Q: How does an antibody hold a surface of mixed charges, polar side chains and exposed backbone, where hydrogen bonds must compete with water? That is the problem at this site on a YwbE family protein.

Target: MGPERQATTRSAIKAGITVDVVQKQDQRSGTLTRGVVSAILTNSATHPHGIKVRLTDGRVGRVQAIINTGADAGQKS

Starting Fv: VH: EVKLDETGGGLVQPGRPMKLSCVASGFALSLLWVNWVRQSPEKGLEWVAQIIAWYASGETYYSDSVKGRFTISRDDSKSSVYLQMNNLRVEDMGIYYCTGRYSDTEYWGQGTSVTVSS VL: DVVMTQTPLSLPVSLGDQASISCRSSQSLLHSGGYNDLRWYLQKPGQSPKVLIYKASNRDSGVPDRFSGSGSGTDFTLKISRVEAEDLGVYFCSQTLSLPITFGGGTKLEIK

Folding the sequences together gives this model.
């Protein structure tokens, strides 16, 4: 499953995983915020712009990448 | 190691087309904000076109100097971004770089030379 | 369009000198998220530009701590505390806060 399919599919996202999200104010810049998911806010099975989550520090954004153990997002190992 | 490799440059007569390619390796292309930037002695570094990351599907942007003549596109299955350049002008000549950005990290290719001369 | 103005155009130095390069923008580069959208690049002879500093003051991975960026709004400075031979080349600033992305005209750091 590619990075965009993981980020747009609710079932691929769980509380406790590390993600990179885009916050509303950062959509034009493309700056991402890394954090741990505390809640999944999108109710649908998919969302074309990324599953909306709340991070443990309270920030909200749409998932762009799921961060795997020890790897940067999108890197091919 | 993340790499961006530009190809397709060369000599072209004014009014003719040329297509540049940029192949990404070591990173998922769909996560990158990709720009074409050109460099010439007269104008320095000049932004040409942008195609943004996967979540803004179909969104492309162009400098006023190339709008209507150039088309940026992406094929994620080939890990490639393209710049179709139509009706080339002498002022389009320079070294064309493909750049990719993920959040604060930015990658540059080595560049491909475009010479527009009769 | 945001105009980026660098000074000086040429900066001759001796190895070990401190160097200081200025970049001024025609509009504020302060992003709504509280950071300045300014990057510094070094282009060594025969190479493509490489990022040194992002968000005005953050060193990119692998960039020595003798490089530092400062400034806010419209006025930014890159300093090199002790110039080494590998630092020679042309330095550019850029902004991506708004399209078109724009670059400074460059500052050539060269040996006296």
């Amino acid at each position: 499953m590619g990075p965009e399919r993981q980020a747009t599919t609710r079932s691929a996202i769980k509380a406790g995983i590390t993600v990179d999200v885009v916050q509303k104010q950062d959509q034009r810049s493309g700056t991402l915020t890394r954090g741990v998911v505390s809640a999944i806010l999108t109710n649908s099975a998919t969302h074309p712009h990324g599953i909306k989550v709340r991070l443990t520090d309270g920030r909200v954004g749409r998932v762009q990448a799921i961060i795997n153990t020890g790897a940067d997002a999108g890197q091919k190992s | 190691e993340v790499k961006l490799d530009e190809t397709g440059g060369g000599l072209v007569q004014p009014g003719r087309p040329m297509k540049l390619s940029c192949v990404a390796s070591g990173f998922a292309l769909s996560l990158l904000w990709v720009n074409w930037v050109r460099q010439s002695p007269e104008k320095g570094l000049e932004w040409v076109a942008q195609i943004i990351a996967w979540y803004a599907s179909g969104e492309t942007y162009y400098s006023d100097s190339v709008k209507g003549r150039f088309t940026i596109s992406r094929d994620d299955s080939k890990s490639s971004v393209y710049l179709q350049m139509n009706n080339l002008r002498v002022e389009d000549m320079g070294i064309y770089y493909c750049t990719g950005r993920y959040s604060d990290t930015e990658y540059w290719g080595q560049g491909t030379s475009v010479t527009v001369s009769s | 369009d945001v105009v980026m103005t660098q000074t000086p155009l040429s900066l001759p130095v001796s190895l070990g000198d401190q160097a200081s390069i200025s970049c001024r923008s025609s509009q504020s580069l302060l992003h709504s998220g509280g950071y300045n959208d300014l990057r510094w690049y070094l282009q060594k002879p025969g190479q493509s530009p490489k990022v040194l500093i992002y968000k005005a003051s953050n060193r990119d991975s692998g960039v020595p701590d003798r490089f530092s960026g400062s400034g806010s709004g419209t006025d930014f400075t890159l300093k090199i505390s002790r110039v080494e031979a590998e630092d020679l080349g042309v330095y550019f600033c850029s902004q991506t806060l708004s399209l078109p992305i724009t670059f400074g005209g460059g500052t050539k750091l060269e040996i006296k």

A: It needs well-placed polar partners backed by close packing. All structures and binding outcomes here are computed predictions, not measurements. Numbering is sequential along each chain; antibody residues carry VH or VL, and the rest are the target's. Each round alters the incumbent, the best design so far, and only improvements carry forward.

Q: VH Tyr55 rests against His49, and VH Ser103 hydrogen-bonds to the Leu32 backbone. Should VH Y55I/S103N count as a gain-of-binding variant?

A: Yes, it gains predicted binding and becomes the incumbent. VH Ile55 touches Glu4, Thr8, His49 and Gln64, while VH Asn103 keeps the Leu32 bond. The pose shifts, and VH Trp33 bonds to the backbone of Gln27 and Arg28. Better seating may explain the gain, though neither substitution is isolated.

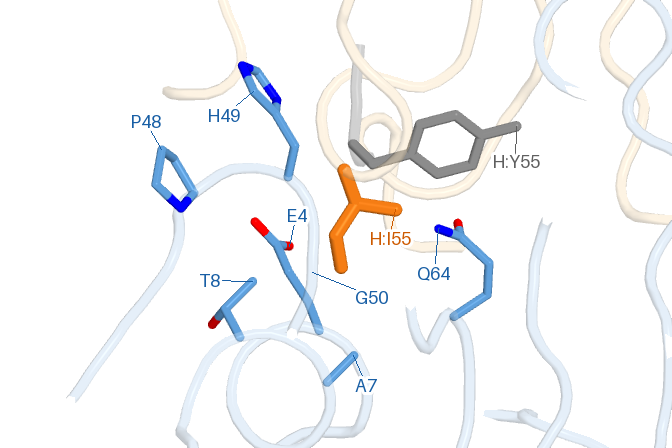
VH Y55I near Glu4, Thr8, His49 and Gln64, with the old side chain gray, the new orange and target residues blue. Dashes in these pictures mark polar contacts in a single prediction; the text counts only contacts that most of the models share.

Q: VH Trp54 and Ile55 both contact His49, VL His31 bonds to Asp26, and VL Ser98 grazes Arg28. Is VH W54E/I55Y with VL H31K/S98W an improvement?

A: No, a large predicted step backward. No reliable pose emerges, so contacts cannot explain it.

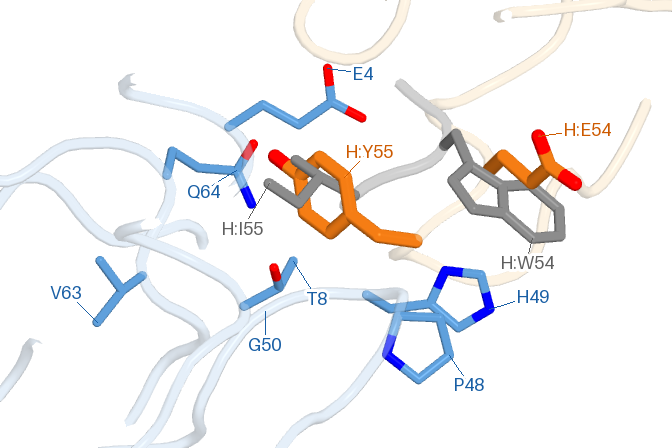
VH W54E/I55Y laid onto the earlier pose, near Glu4, His49 and Gln64.

Q: VH Asn103 bonds to Leu32, while VL Thr96, Ser98 and Leu99 border Arg28. Could VH N103L with VL T96S/S98D/L99D cost some grip?

A: Yes, the modelled grip loosens greatly. VL Asp99 forms a salt bridge with Arg28, but VH Leu103 loses the Leu32 hydrogen bond and VL Ser96 the one to Arg28. The added charge apparently cannot compensate.

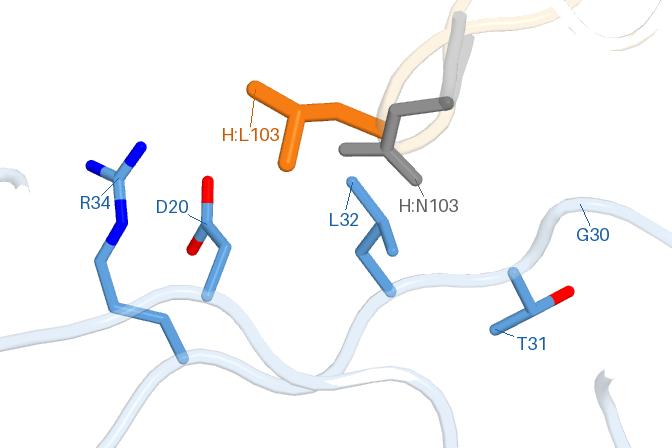
VH N103L near Asp20, Leu32 and Arg34.

Q: VH Ser30 bonds to Glu4, VH Trp33 to Gln27 and Arg28, and the VL Leu97 backbone to Arg28, which VL Ile101 brushes. Evaluate VH S30G/W33T with VL L97E/I101W: better, worse or equivalent?

A: A far worse predicted binder, without a dependable pose. Losing the tryptophan's broad, hydrogen-bonding ring may matter, but blame cannot be assigned.

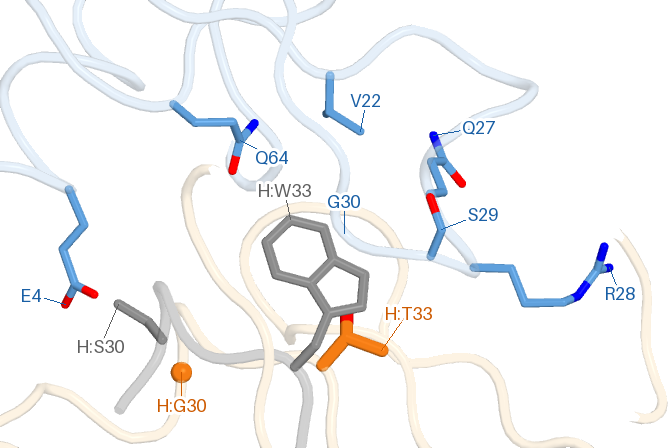
VH S30G/W33T near Glu4, Gln27 and Arg28.

Q: VH Ser30 bonds to Glu4, and VL Tyr35 to Thr31. Does VH S30D with VL Y35D improve or worsen binding?

A: It sharply worsens predicted binding. VH Asp30 puts negative charge beside Glu4, and VL Asp35 has no stable contact. Repulsion and lost ring packing probably both contribute.

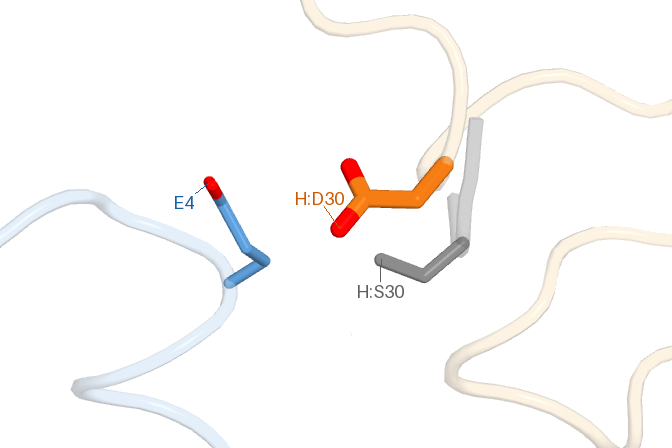
VH S30D beside Glu4.

Q: VH Ala56 skims Gln27, His49 and Gln64, and VL Leu97 bonds through its backbone to Arg28. Is VH A56P with VL L97Q a gain-of-binding variant?

A: No, predicted binding is neutral. VH Pro56 meets Val22, Gln27 and Arg62 and makes a backbone bond to His49, without evident benefit. VL Gln97 keeps the Arg28 bond, presumably because that needs no particular side chain.

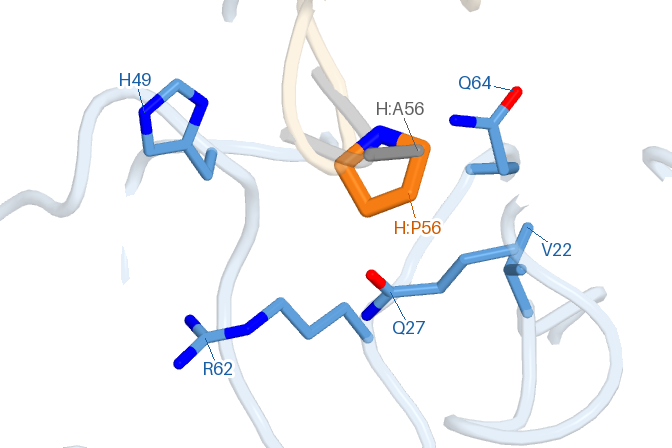
VH A56P near Val22, Gln27, His49 and Arg62.

Q: VH Ser57 hardly reaches His49, and VL Leu99 lies against Arg28. Does VH S57Y with VL L99N improve on the incumbent?

A: No, they are predicted to be roughly equal. VH Tyr57 packs against His49 and VL Asn99 against Arg28, but hydrogen bonds lost elsewhere, to Arg28 and Thr31, may offset the added packing.

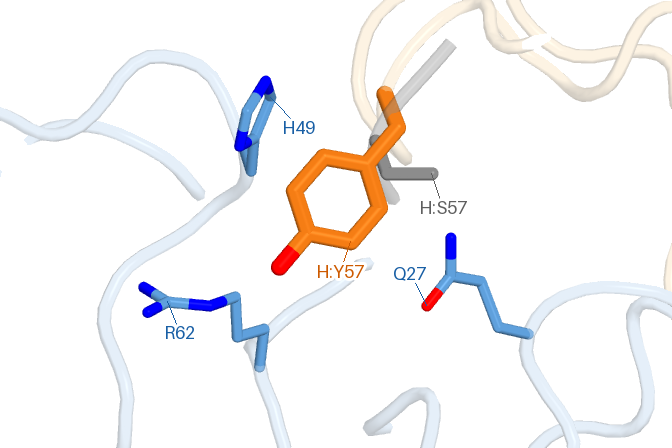
VH S57Y near Gln27, His49 and Arg62.

Q: VH Phe27 grazes Gly74, VH Ser30 bonds to Glu4, VH Ala56 skims Gln64, and VL Leu99 contacts Arg28. Could VH F27E/S30N/A56N with VL L99D weaken the grip?

A: No, the computed grip stays about as before. VH Asn30 keeps the Glu4 bond, VH Asn56 bonds to Gln64, and VL Asp99 pairs with Arg28. Lost backbone bonds involving Arg28 and His49 may cancel these additions.

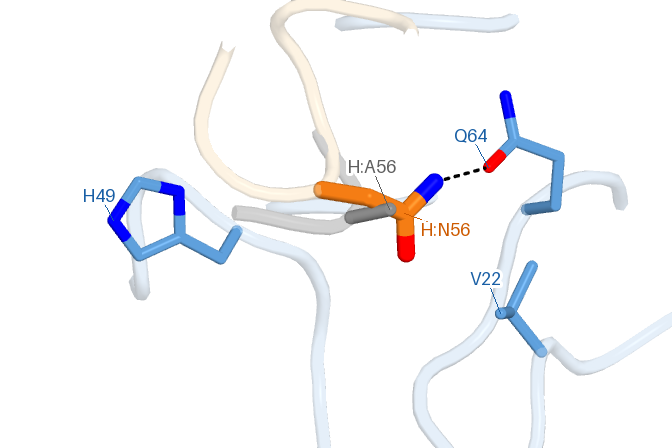
VH A56N near Val22, His49 and Gln64.

Q: VL Thr96 holds Arg28 through a backbone hydrogen bond. Is VL T96N better, worse or equivalent?

A: A far better predicted binder, and the new incumbent. VL Asn96 keeps that bond and adds others to Arg28 and the Ser29 backbone, which VH Arg101 releases. The VH Ile55 backbone also bonds to Gln64. An amide reaches farther than threonine's hydroxyl and offers separate donor and acceptor groups, which likely suits these neighboring partners.

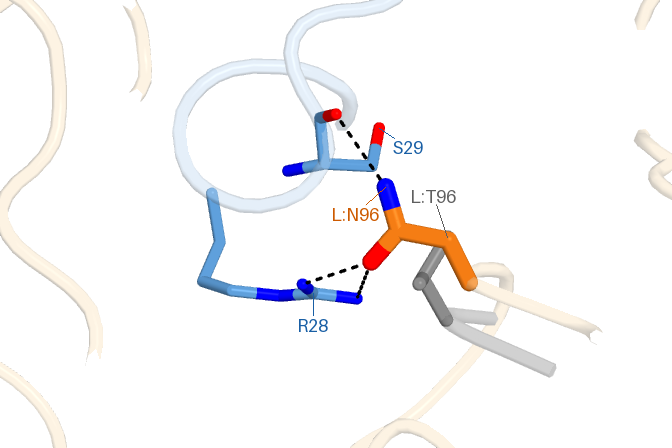
VL T96N beside Arg28 and Ser29.

Q: VH Trp33 and Ile52 contact Gln27, VH Ile55 spans Glu4, Thr8, His49 and Gln64, and VL Asn96 holds Arg28 and Ser29. Does VH W33H/I52L/I55Y with VL N96T help or harm binding?

A: It greatly harms predicted binding. The pose shifts, VH Tyr55 touches only Val22 and Gln64, and VL Thr96 lacks the amide's bonds. Those reversions probably hurt, although VH His33 still bonds to Gln27.

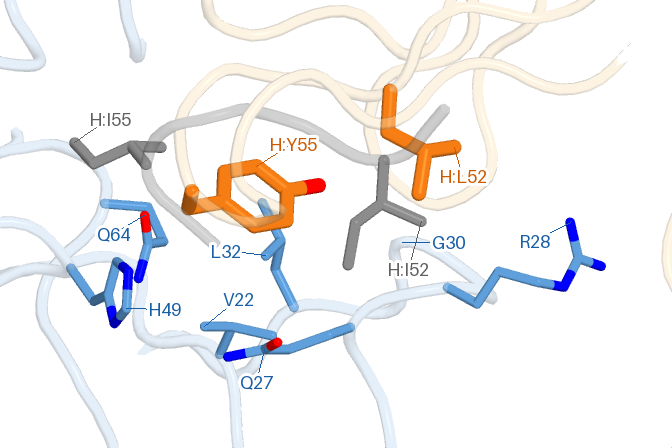
VH I52L/I55Y near Val22, Gln27, Arg28 and Gln64.

Q: VH Phe27 now lies along Ala73, Gly74 and Gln75, and VH Ile52 against Gln27 and Arg28. Should VH F27L/I52L be considered a gain?

A: No, it loses much predicted binding. VH Leu27 makes no lasting contact, VH Leu52 leaves Gln27, and VL Asn96 releases Ser29. Altered branching at VH 52 may disturb the fit, but either substitution could be responsible.

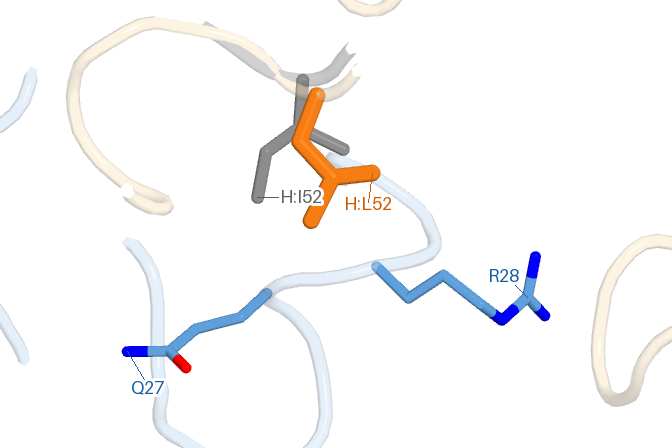
VH I52L beside Gln27 and Arg28.

Q: VH Leu31 touches Glu4, VH Gln50 bonds to the Arg28 backbone, and VH Ile52 and Ala56 engage Gln27. Is VH L31V/Q50N/I52R/A56G an improvement?

A: No, a major step backward in the prediction, with no trustworthy pose. Arginine near Arg28 might be repelled, but that is conjecture.

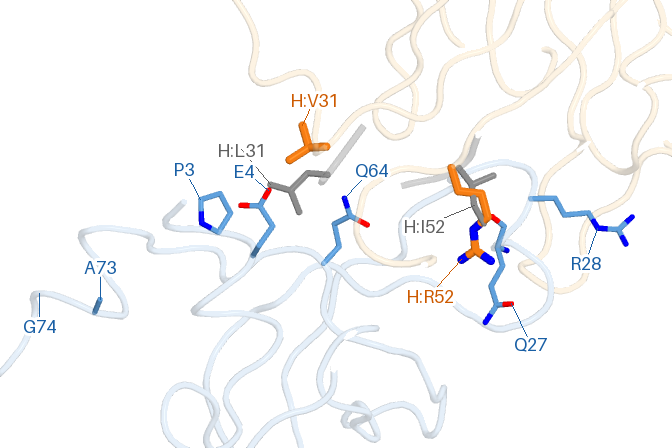
VH L31V/I52R near Pro3, Glu4, Gln27 and Arg28.

Q: VL Leu99 leans on Arg28, which VL Ile101 just reaches. Could VL L99D/I101Q cost grip?

A: Yes, the predicted grip loosens greatly. VL Asp99 makes its salt bridge, but VL Gln101 has no stable contact and VL Asn96 loses its backbone bond to Arg28. The new pairing may disrupt a better arrangement.

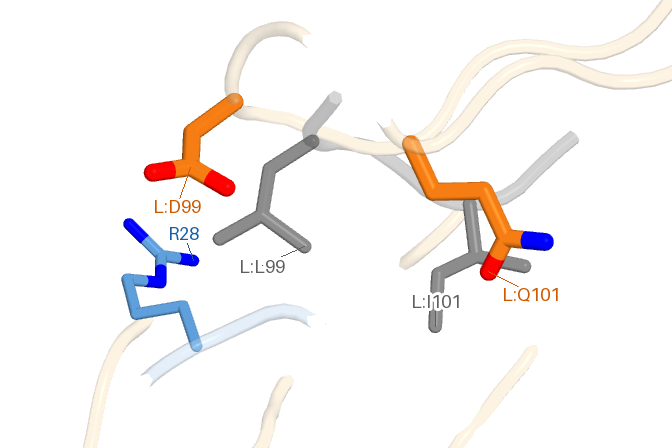
VL L99D/I101Q beside Arg28.

Q: VH Leu31 sits against Glu4. How does VH L31W rate: better, worse or equivalent?

A: A worse predicted binder. VH Trp31 touches Pro3 as well as Glu4, but the VH Ile55 backbone bond to Gln64 disappears. The extra bulk may unsettle the neighboring loop.

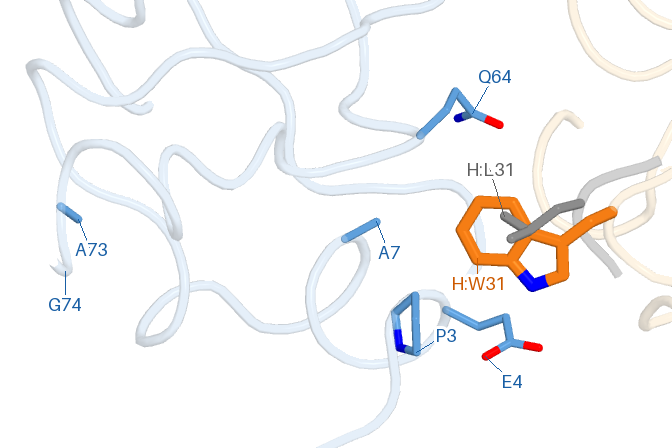
VH L31W near Pro3, Glu4 and Gln64.

Q: VH Trp54 contacts His49, VH Ser57 brushes Gln27 and His49, and VH Ala53 and VL Asp37 lack stable contacts. Does VH A53P/W54R/S57G with VL D37L improve or worsen binding?

A: It improves predicted binding and becomes the incumbent. VH Arg54 forms a salt bridge with Glu4 and bonds to the Pro48 backbone, while VH Ile55 gains a backbone bond with Gly50. The other new residues touch only lightly. Charge pairing and loop reshaping are plausible causes that cannot be separated here.

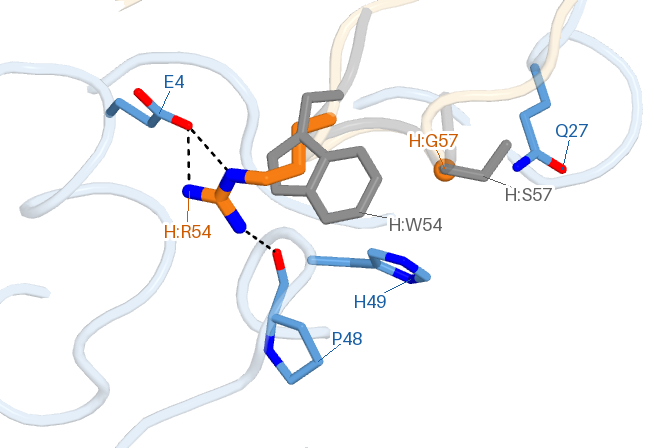
VH W54R/S57G near Glu4, Gln27, Pro48 and His49.

Q: VH Ser30 touches Glu4, VH Ile52 meets Gln27, VH Tyr102 bonds to Asp20, and VL Tyr35 covers Thr31. Is VH S30I/I52V/Y102F with VL Y35W a gain?

A: No, predicted binding falls steeply. VH Phe102, lacking the hydroxyl, keeps Leu32 but loses Asp20, while the other replacements retain their packing partners. That loss may contribute, alongside diminished contacts at VH Arg54 and Ile55.

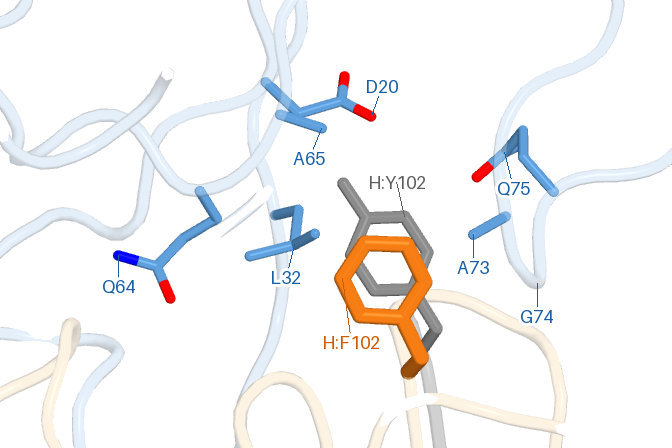
VH Y102F near Asp20 and Leu32.

Q: VH Phe27 has no persistent target contact in this incumbent. Is VH F27S an improvement?

A: No, a predicted step backward. Serine has none either, yet VL Asn96 loses its Arg28 bonds. Local contacts do not explain this; the ring may support the antibody's own loop.

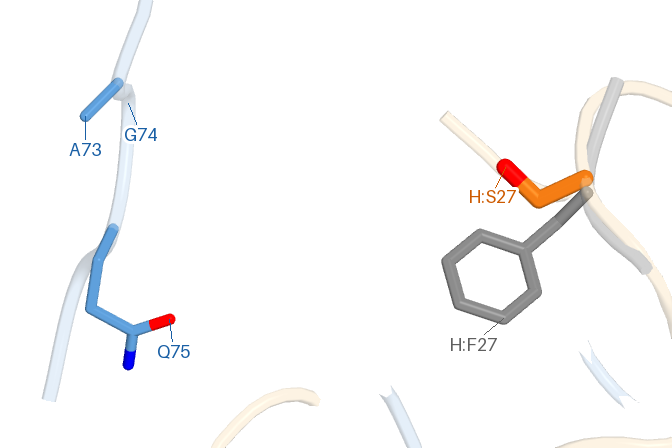
VH F27S near Ala73, Gly74 and Gln75.

Q: VH Ala28 grazes Pro3, and VH Asn103 bonds to the Leu32 backbone. Could VH A28F/N103M loosen the grip?

A: No, the expected grip is about unchanged. VH Phe28 contacts Gly2, Pro3, Gly74 and Lys76, and VH Met103 contacts Asp20, Leu32 and Arg34. Losing the Leu32 bond and VH Arg54's links to Glu4 and Pro48 may balance that packing.

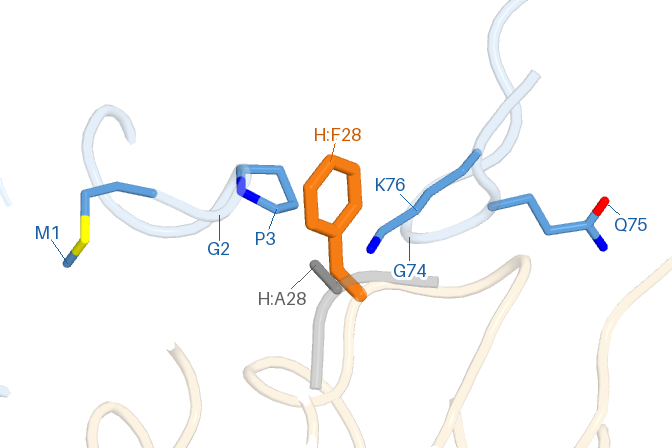
VH A28F near Gly2, Pro3, Gly74 and Lys76.

Q: Which design is best overall?

A: The one carrying VH A53P/W54R/Y55I/S57G/S103N and VL D37L/T96N. It is predicted to bind far better than the start, with a confidently modelled interface.

Final Fv: VH: EVKLDETGGGLVQPGRPMKLSCVASGFALSLLWVNWVRQSPEKGLEWVAQIIPRIAGGETYYSDSVKGRFTISRDDSKSSVYLQMNNLRVEDMGIYYCTGRYNDTEYWGQGTSVTVSS VL: DVVMTQTPLSLPVSLGDQASISCRSSQSLLHSGGYNLLRWYLQKPGQSPKVLIYKASNRDSGVPDRFSGSGSGTDFTLKISRVEAEDLGVYFCSQNLSLPITFGGGTKLEIK

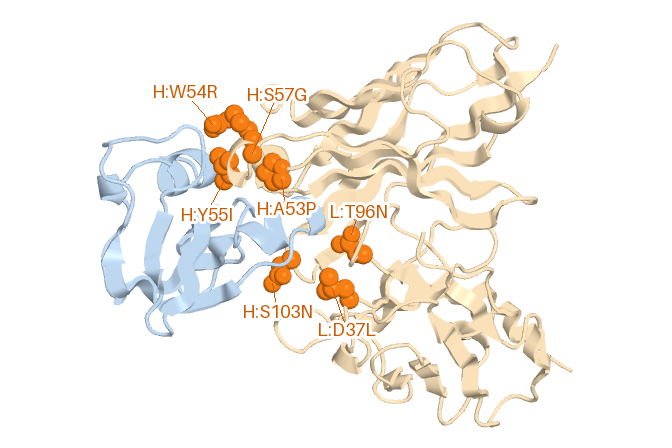
The final complex, with the target pale blue, the binder pale orange and side chains that differ from the start as orange spheres.

Q: What does this target want from a binder?

A: Most clearly, the predictions favor asparagine at VL 96, bonding to Arg28 and Ser29. From grouped substitutions, they also favor a positive side chain at VH 54 facing Glu4 and a branched hydrophobic one at VH 55 between Thr8, His49 and Gln64. They support keeping VH Trp33 and Ile52 against Gln27, VH Tyr102's hydroxyl on Asp20, and VH Phe27's ring even without direct contact.

They disfavor tryptophan at VH 31 and, less certainly, acids near Glu4. Extra packing or a salt bridge from VL 99 brings no predicted gain in these combinations, where existing hydrogen bonds are often lost in exchange.